User: What chemical problem does an antibody Fv face on this site of TsaE, a tRNA threonylcarbamoyladenosine biosynthesis protein from the Bacteroidota/Chlorobiota group?

Target: MKLGKFTTKNQKETYDLGFRFADELKPGNVVALFGDLGAGKTEFIKGICAYFKVDELVNSPTFTIMNQYIGELDENEIPILHIDLYRIKKSSELKEIGFDEIIFSNDSIKLVEWADKAFGVLPPDTYSINISFKKNNENERIITID

Starting design: VH: QVQLVQSGAEVKKPGASVKVSCKASGYTFTNYGMHWVRQAPGQGLEYMGWINPGSGNTNYAQKFQGRVTMTRDTSISTVYMEVRRLRSDDTAVYYCATDLHLRMVWGQGTLVTVSS VL: DIVMTQSPSSLSASVGDRVTITCRASQNIGSYLHWYQHEPGKAPKLLIYAASRLLGGVTSRFSGSGSGTDFTLTISTLQPEDFATYYCLQVLDPPLTFGGGTKVDIK

Expert: The site mixes oily side chains with charges and exposed backbone. A binder has to cover the former while replacing the water it strips from the latter. All structures and outcomes here are computed, not measured. Numbering runs sequentially along each chain, and the template is the best design so far.

User: Take heavy-chain D to E at position 99 and R to G at 103. D99 hydrogen-bonds to the target's G120 backbone, and R103 to its P124 backbone. Is this mutant a stronger or weaker candidate?

Expert: Far weaker, by prediction, with no reliable placement on the target. Glycine cannot replace arginine's reach, and glutamate may shift the other bond, so either could be responsible.

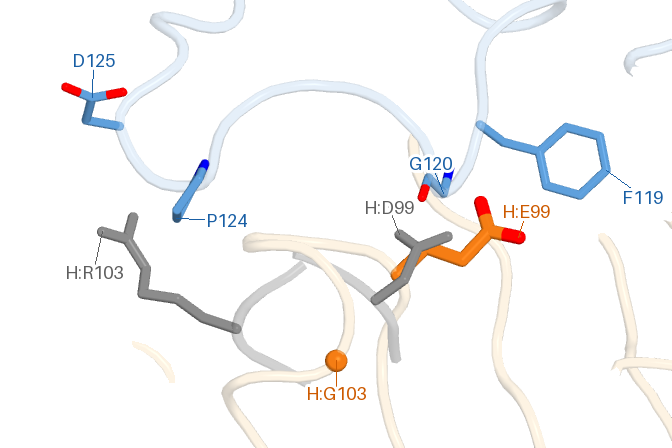
Heavy-chain D99E and R103G near target G120 and P124, with old side chains gray, new ones orange and target residues blue. Dashes in these pictures mark polar contacts in a single prediction; the text counts only contacts that most of the models share.

User: Next are heavy-chain G to V at 33 and light-chain R to N at 53. G33 grazes target F119, while R53 lies against target F104 and bonds to its backbone. Gain or loss?

Expert: A large predicted loss, leaving the binding mode uncertain. Asparagine may be too short to do both of arginine's jobs, or branched valine may strain its loop.

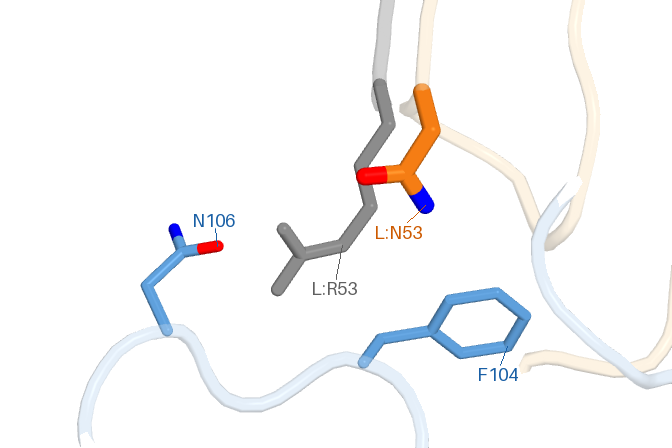
Light-chain R53N near target F104 and N106.

User: Do heavy-chain G to M at 33 and light-chain A to V at 50, which rests on target F104, bring improvement or regression?

Expert: Neither; the mutant is predicted to be on par, so the template stays. M33 meets target F119 and V50 keeps F104, but heavy-chain N52 loses F119 and other contacts shift. These larger side chains apparently just trade contacts.

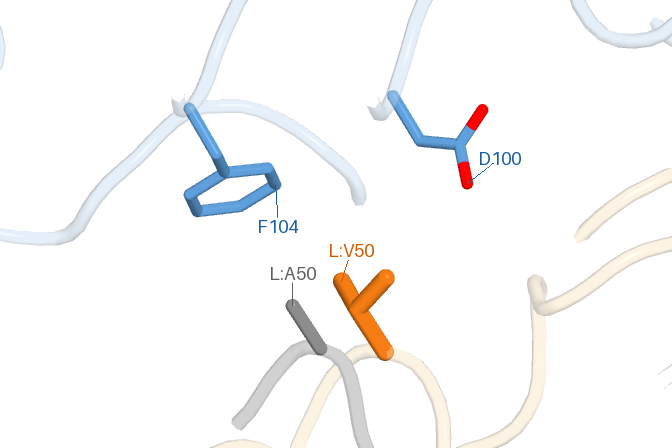
Light-chain A50V near target D100 and F104.

User: Consider heavy-chain L to F at 102 and light-chain N to T at 28. L102 nestles against target G120, L122 and P123; N28 skims target K95. Stronger or weaker?

Expert: Much weaker, it seems, as no convincing complex is predicted. A rigid ring may crowd that target loop, though threonine's effect cannot be separated.

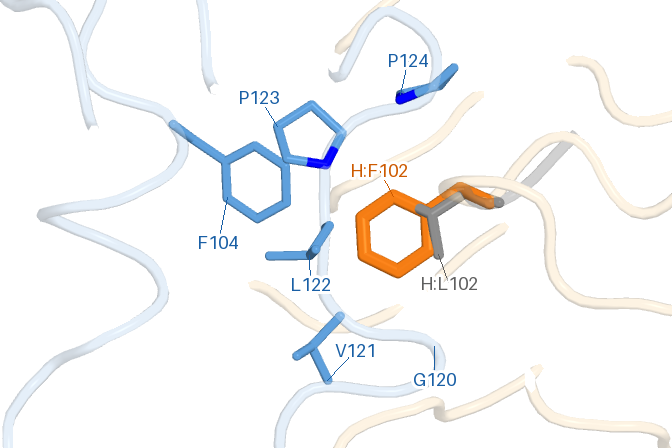
Heavy-chain L102F beside the target loop from G120 to P124.

User: What about light-chain Y to P at 49 and L to E at 55? Both touch target P124, and Y49 also covers F104. Gain or loss?

Expert: A heavy predicted loss, with no settled arrangement. Proline removes the aromatic ring and may distort the framework, while glutamate brings charge to a nonpolar patch.

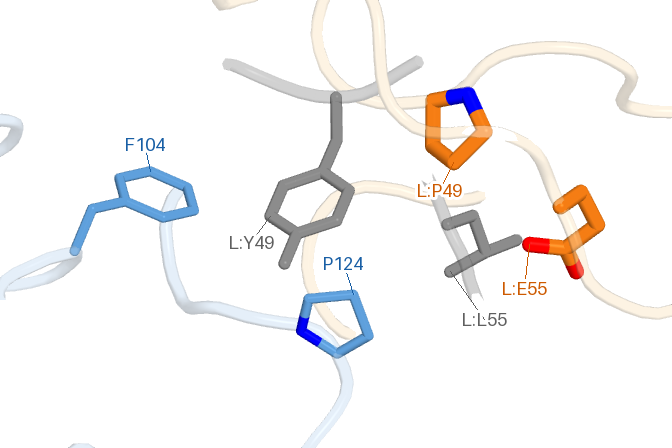
Light-chain Y49P and L55E near target F104 and P124.

User: Now heavy-chain L to K at 100 and M to A at 104, where neither old residue steadily touches the target. Improvement or regression?

Expert: A predicted improvement, and both mutations enter the template. K100 hydrogen-bonds to target S128 and forms a salt bridge with D146, which plausibly outweighs lost contacts with F119 and a lost bond to G120. A104 makes no steady contact, but could help indirectly.

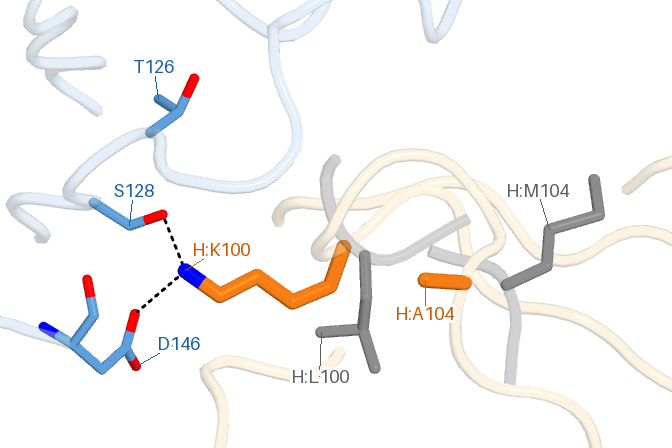
Heavy-chain L100K and M104A with target T126, S128 and D146.

User: Take light-chain Y to R at 32 and D to P at 93. Y32 touches target D100 and V121 and bonds to the D100 backbone; D93 bonds to target S91. Stronger or weaker?

Expert: Far weaker, in the prediction. R32 gains a salt bridge with D100 but leaves V121, and P93 hardly reaches S91. Light-chain S31 and L92 also lose their hydrogen bonds. One charge pair apparently cannot replace that network.

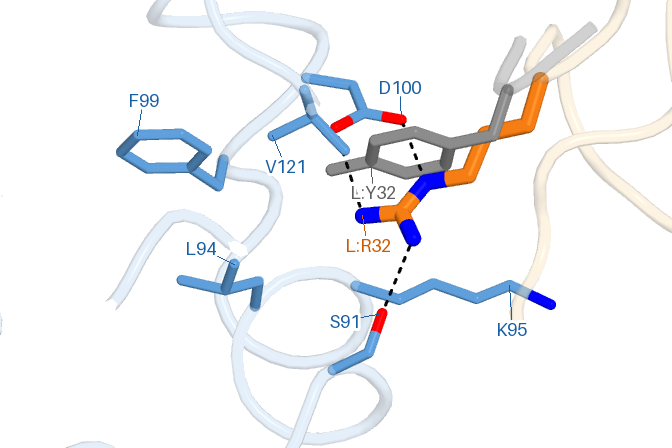
Light-chain Y32R near target F99, D100 and V121.

User: Try heavy-chain D to E at 99 with H to Q at 101. In this template D99 rests against target G120, and H101 touches P124 and bonds to its backbone. Gain or loss?

Expert: Seemingly a loss, by prediction. E99 adds a bond to the G120 backbone, while Q101 still touches P124 but drops the bond there. The contacts alone do not explain why this exchange costs anything.

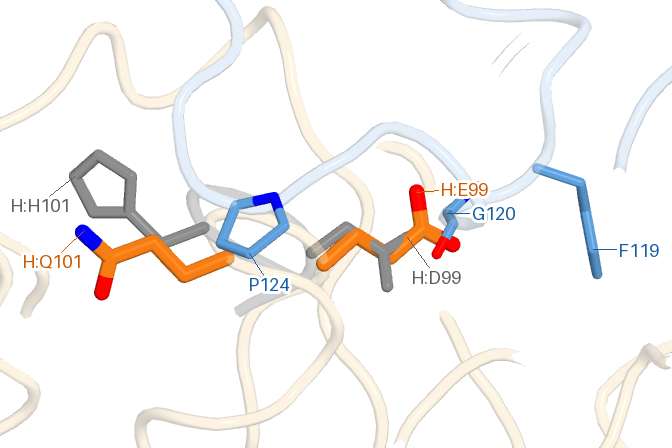
Heavy-chain D99E and H101Q near target F119, G120 and P124.

User: Next come heavy-chain R to Y at 103 and light-chain Y to N at 49. R103 now bonds to the target's G120 backbone, and Y49 spans F104 and P124. Improvement or regression?

Expert: A severe predicted regression, without a dependable complex. Tyrosine may not reproduce arginine's bond, and small, polar asparagine probably leaves the nonpolar patch uncovered.

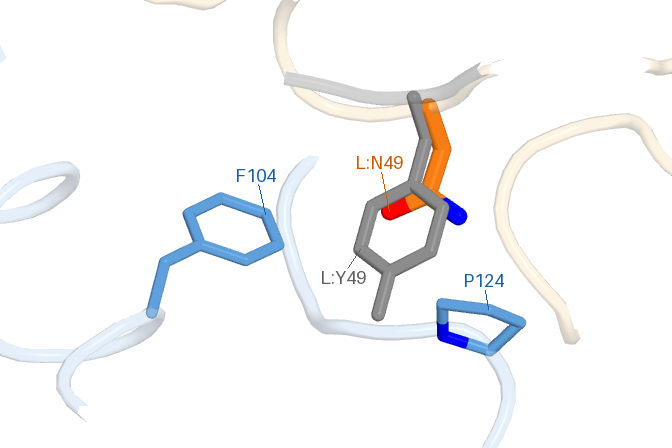
Light-chain Y49N near target F104 and P124.

User: Consider light-chain S to T at 31, Y to V at 32 and D to E at 93. S31 and Y32 bond to target D100, and D93 to S91. Stronger or weaker?

Expert: Predicted to be much weaker. T31 and E93 only brush their partners, and V32 touches D100 without its bond or V121. Even the conservative changes may upset the spacing these hydrogen bonds need.

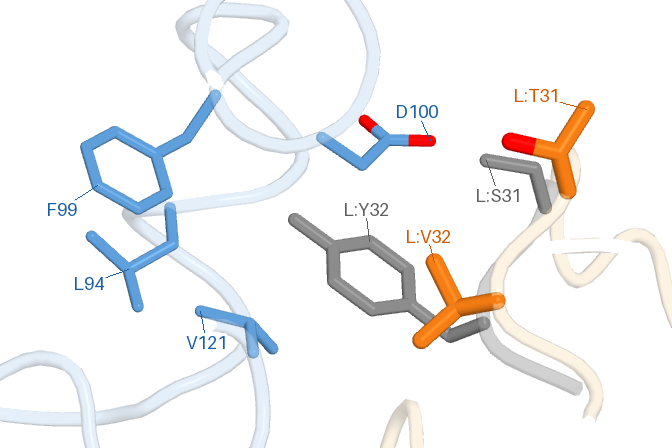
Light-chain S31T and Y32V near target F99, D100 and V121.

User: Are light-chain Y to Q at 32 and D to I at 93, again facing target D100, V121 and S91, a gain or a loss?

Expert: A large predicted loss, with no trustworthy fit. Glutamine lacks the ring's broad surface and isoleucine's side chain cannot hydrogen-bond, so both may contribute.

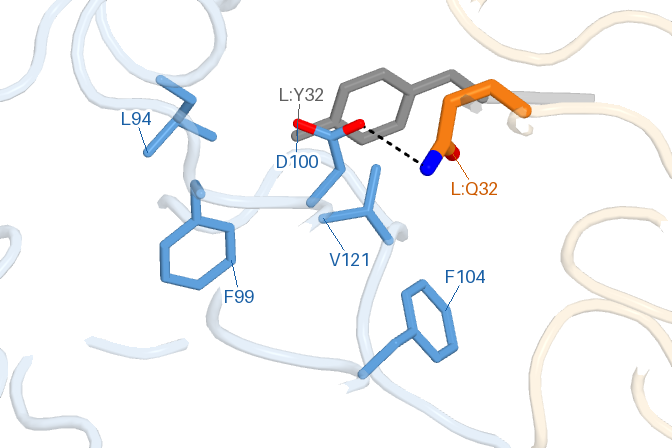
Light-chain Y32Q near target D100, F104 and V121.

User: Take light-chain Y to R at both 32 and 49, plus L to G at 92. The tyrosines cover target V121, F104 and P124; L92 touches K95 and bonds through its backbone to S91. Improvement or regression?

Expert: A steep predicted regression, and the docking is unresolved. Two new charges face largely nonpolar surface, and glycine may loosen its loop.

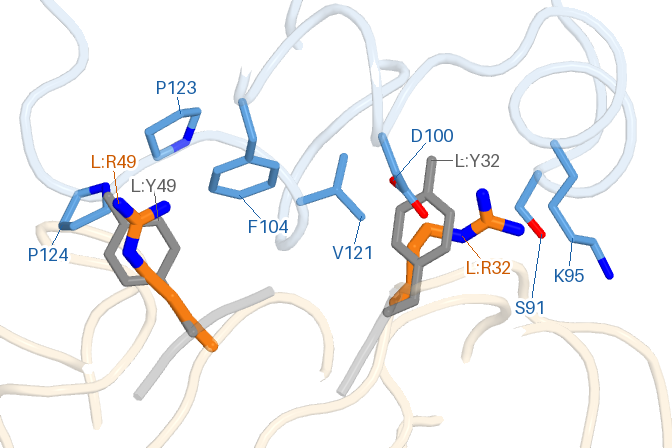
Light-chain Y32R and Y49R near target D100, F104, V121 and P124.

User: Now heavy-chain M to I at 34 and H to Q at 101, with light-chain G to S at 30. M34 has no steady contact, H101 bonds to the target's P124 backbone, and G30 grazes K95 and D100. Stronger or weaker?

Expert: Stronger, the prediction suggests, so all three join the template. Q101 touches P124 without the bond, I34 and S30 add no firm contact, and light-chain Y32 gains target K95. That leaves the gain largely unexplained. Since Q101 is tolerated here, E99 becomes the likelier culprit in their earlier pairing.

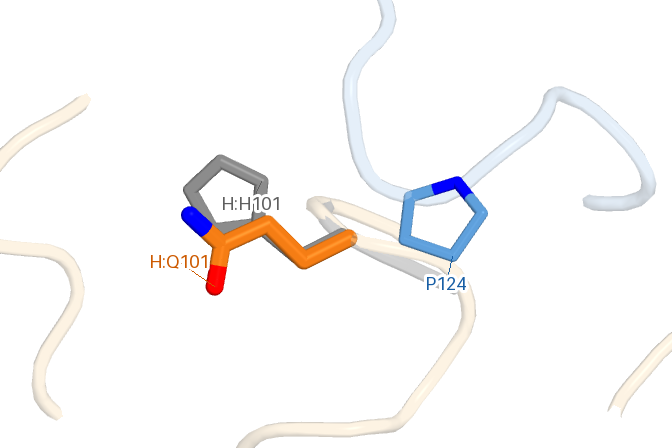
Heavy-chain H101Q beside target P124.

User: What about heavy-chain L to G at 102 and light-chain Y to F at 32? L102 now touches target V121, P123 and P124. Y32 touches K95, D100 and V121, with its bond to the D100 backbone. Gain or loss?

Expert: A predicted gain, and both are kept. F32 gives up that bond and K95 but reaches F99 and F104. G102 makes only glancing contact, while heavy-chain Y32 and D99 gain target F119, and light-chain Y49 gains P123. Shedding the hydroxyl and the leucine side chain may let the surfaces settle closer, though neither is tested alone.

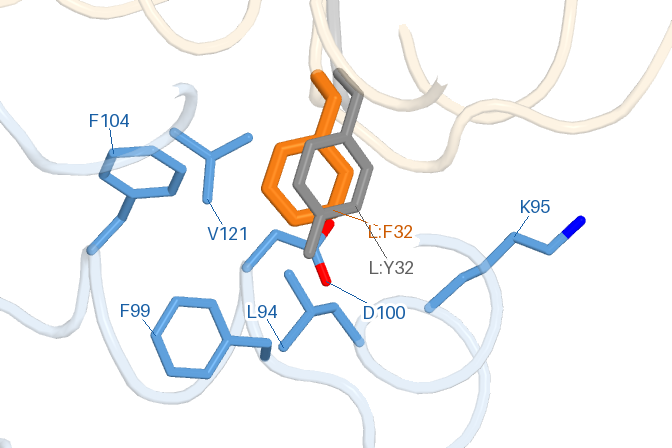
Light-chain Y32F among target F99, D100, F104 and V121.

User: Which design is best overall?

Expert: That last mutant, predicted to be far better than the start, with a confidently modelled interface. It carries heavy-chain M34I, L100K, H101Q, L102G and M104A, and light-chain G30S and Y32F.

Final design: VH: QVQLVQSGAEVKKPGASVKVSCKASGYTFTNYGIHWVRQAPGQGLEYMGWINPGSGNTNYAQKFQGRVTMTRDTSISTVYMEVRRLRSDDTAVYYCATDKQGRAVWGQGTLVTVSS VL: DIVMTQSPSSLSASVGDRVTITCRASQNISSFLHWYQHEPGKAPKLLIYAASRLLGGVTSRFSGSGSGTDFTLTISTLQPEDFATYYCLQVLDPPLTFGGGTKVDIK

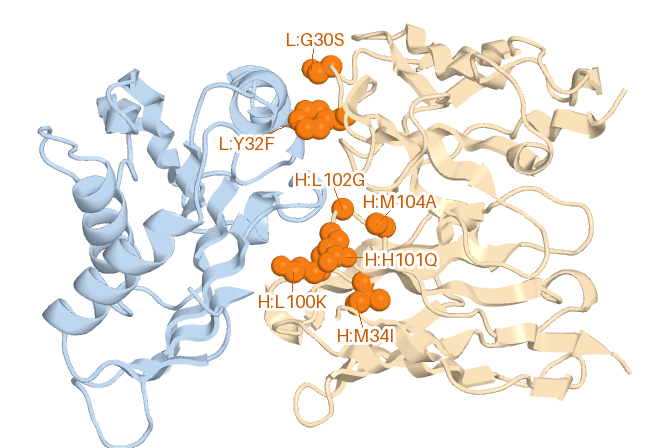
The final complex, with the target pale blue, the binder pale orange and the changed side chains as orange spheres.

User: What does this target want from a binder?

Expert: The predictions favor aromatic rings at light-chain 32 and 49, with L55 alongside, over the target's nonpolar F99, F104, V121, P123 and P124. Heavy-chain Y32, W50 and N52 cover target F119.

Around that core they favor well-placed polar groups. Heavy-chain K100 pairs with target D146 and S128, T28 bonds to D146, and R103 reaches the G120 backbone. Light-chain S31 holds target D100, R53 holds F104 and N106, and D93 and the L92 backbone hold S91.

They disfavor losing either light-chain ring, replacing those arginines or light-chain D93, lengthening heavy-chain D99, and enlarging heavy-chain 102, where glycine suffices. Because every mutant combines changes, each single-position preference remains an inference.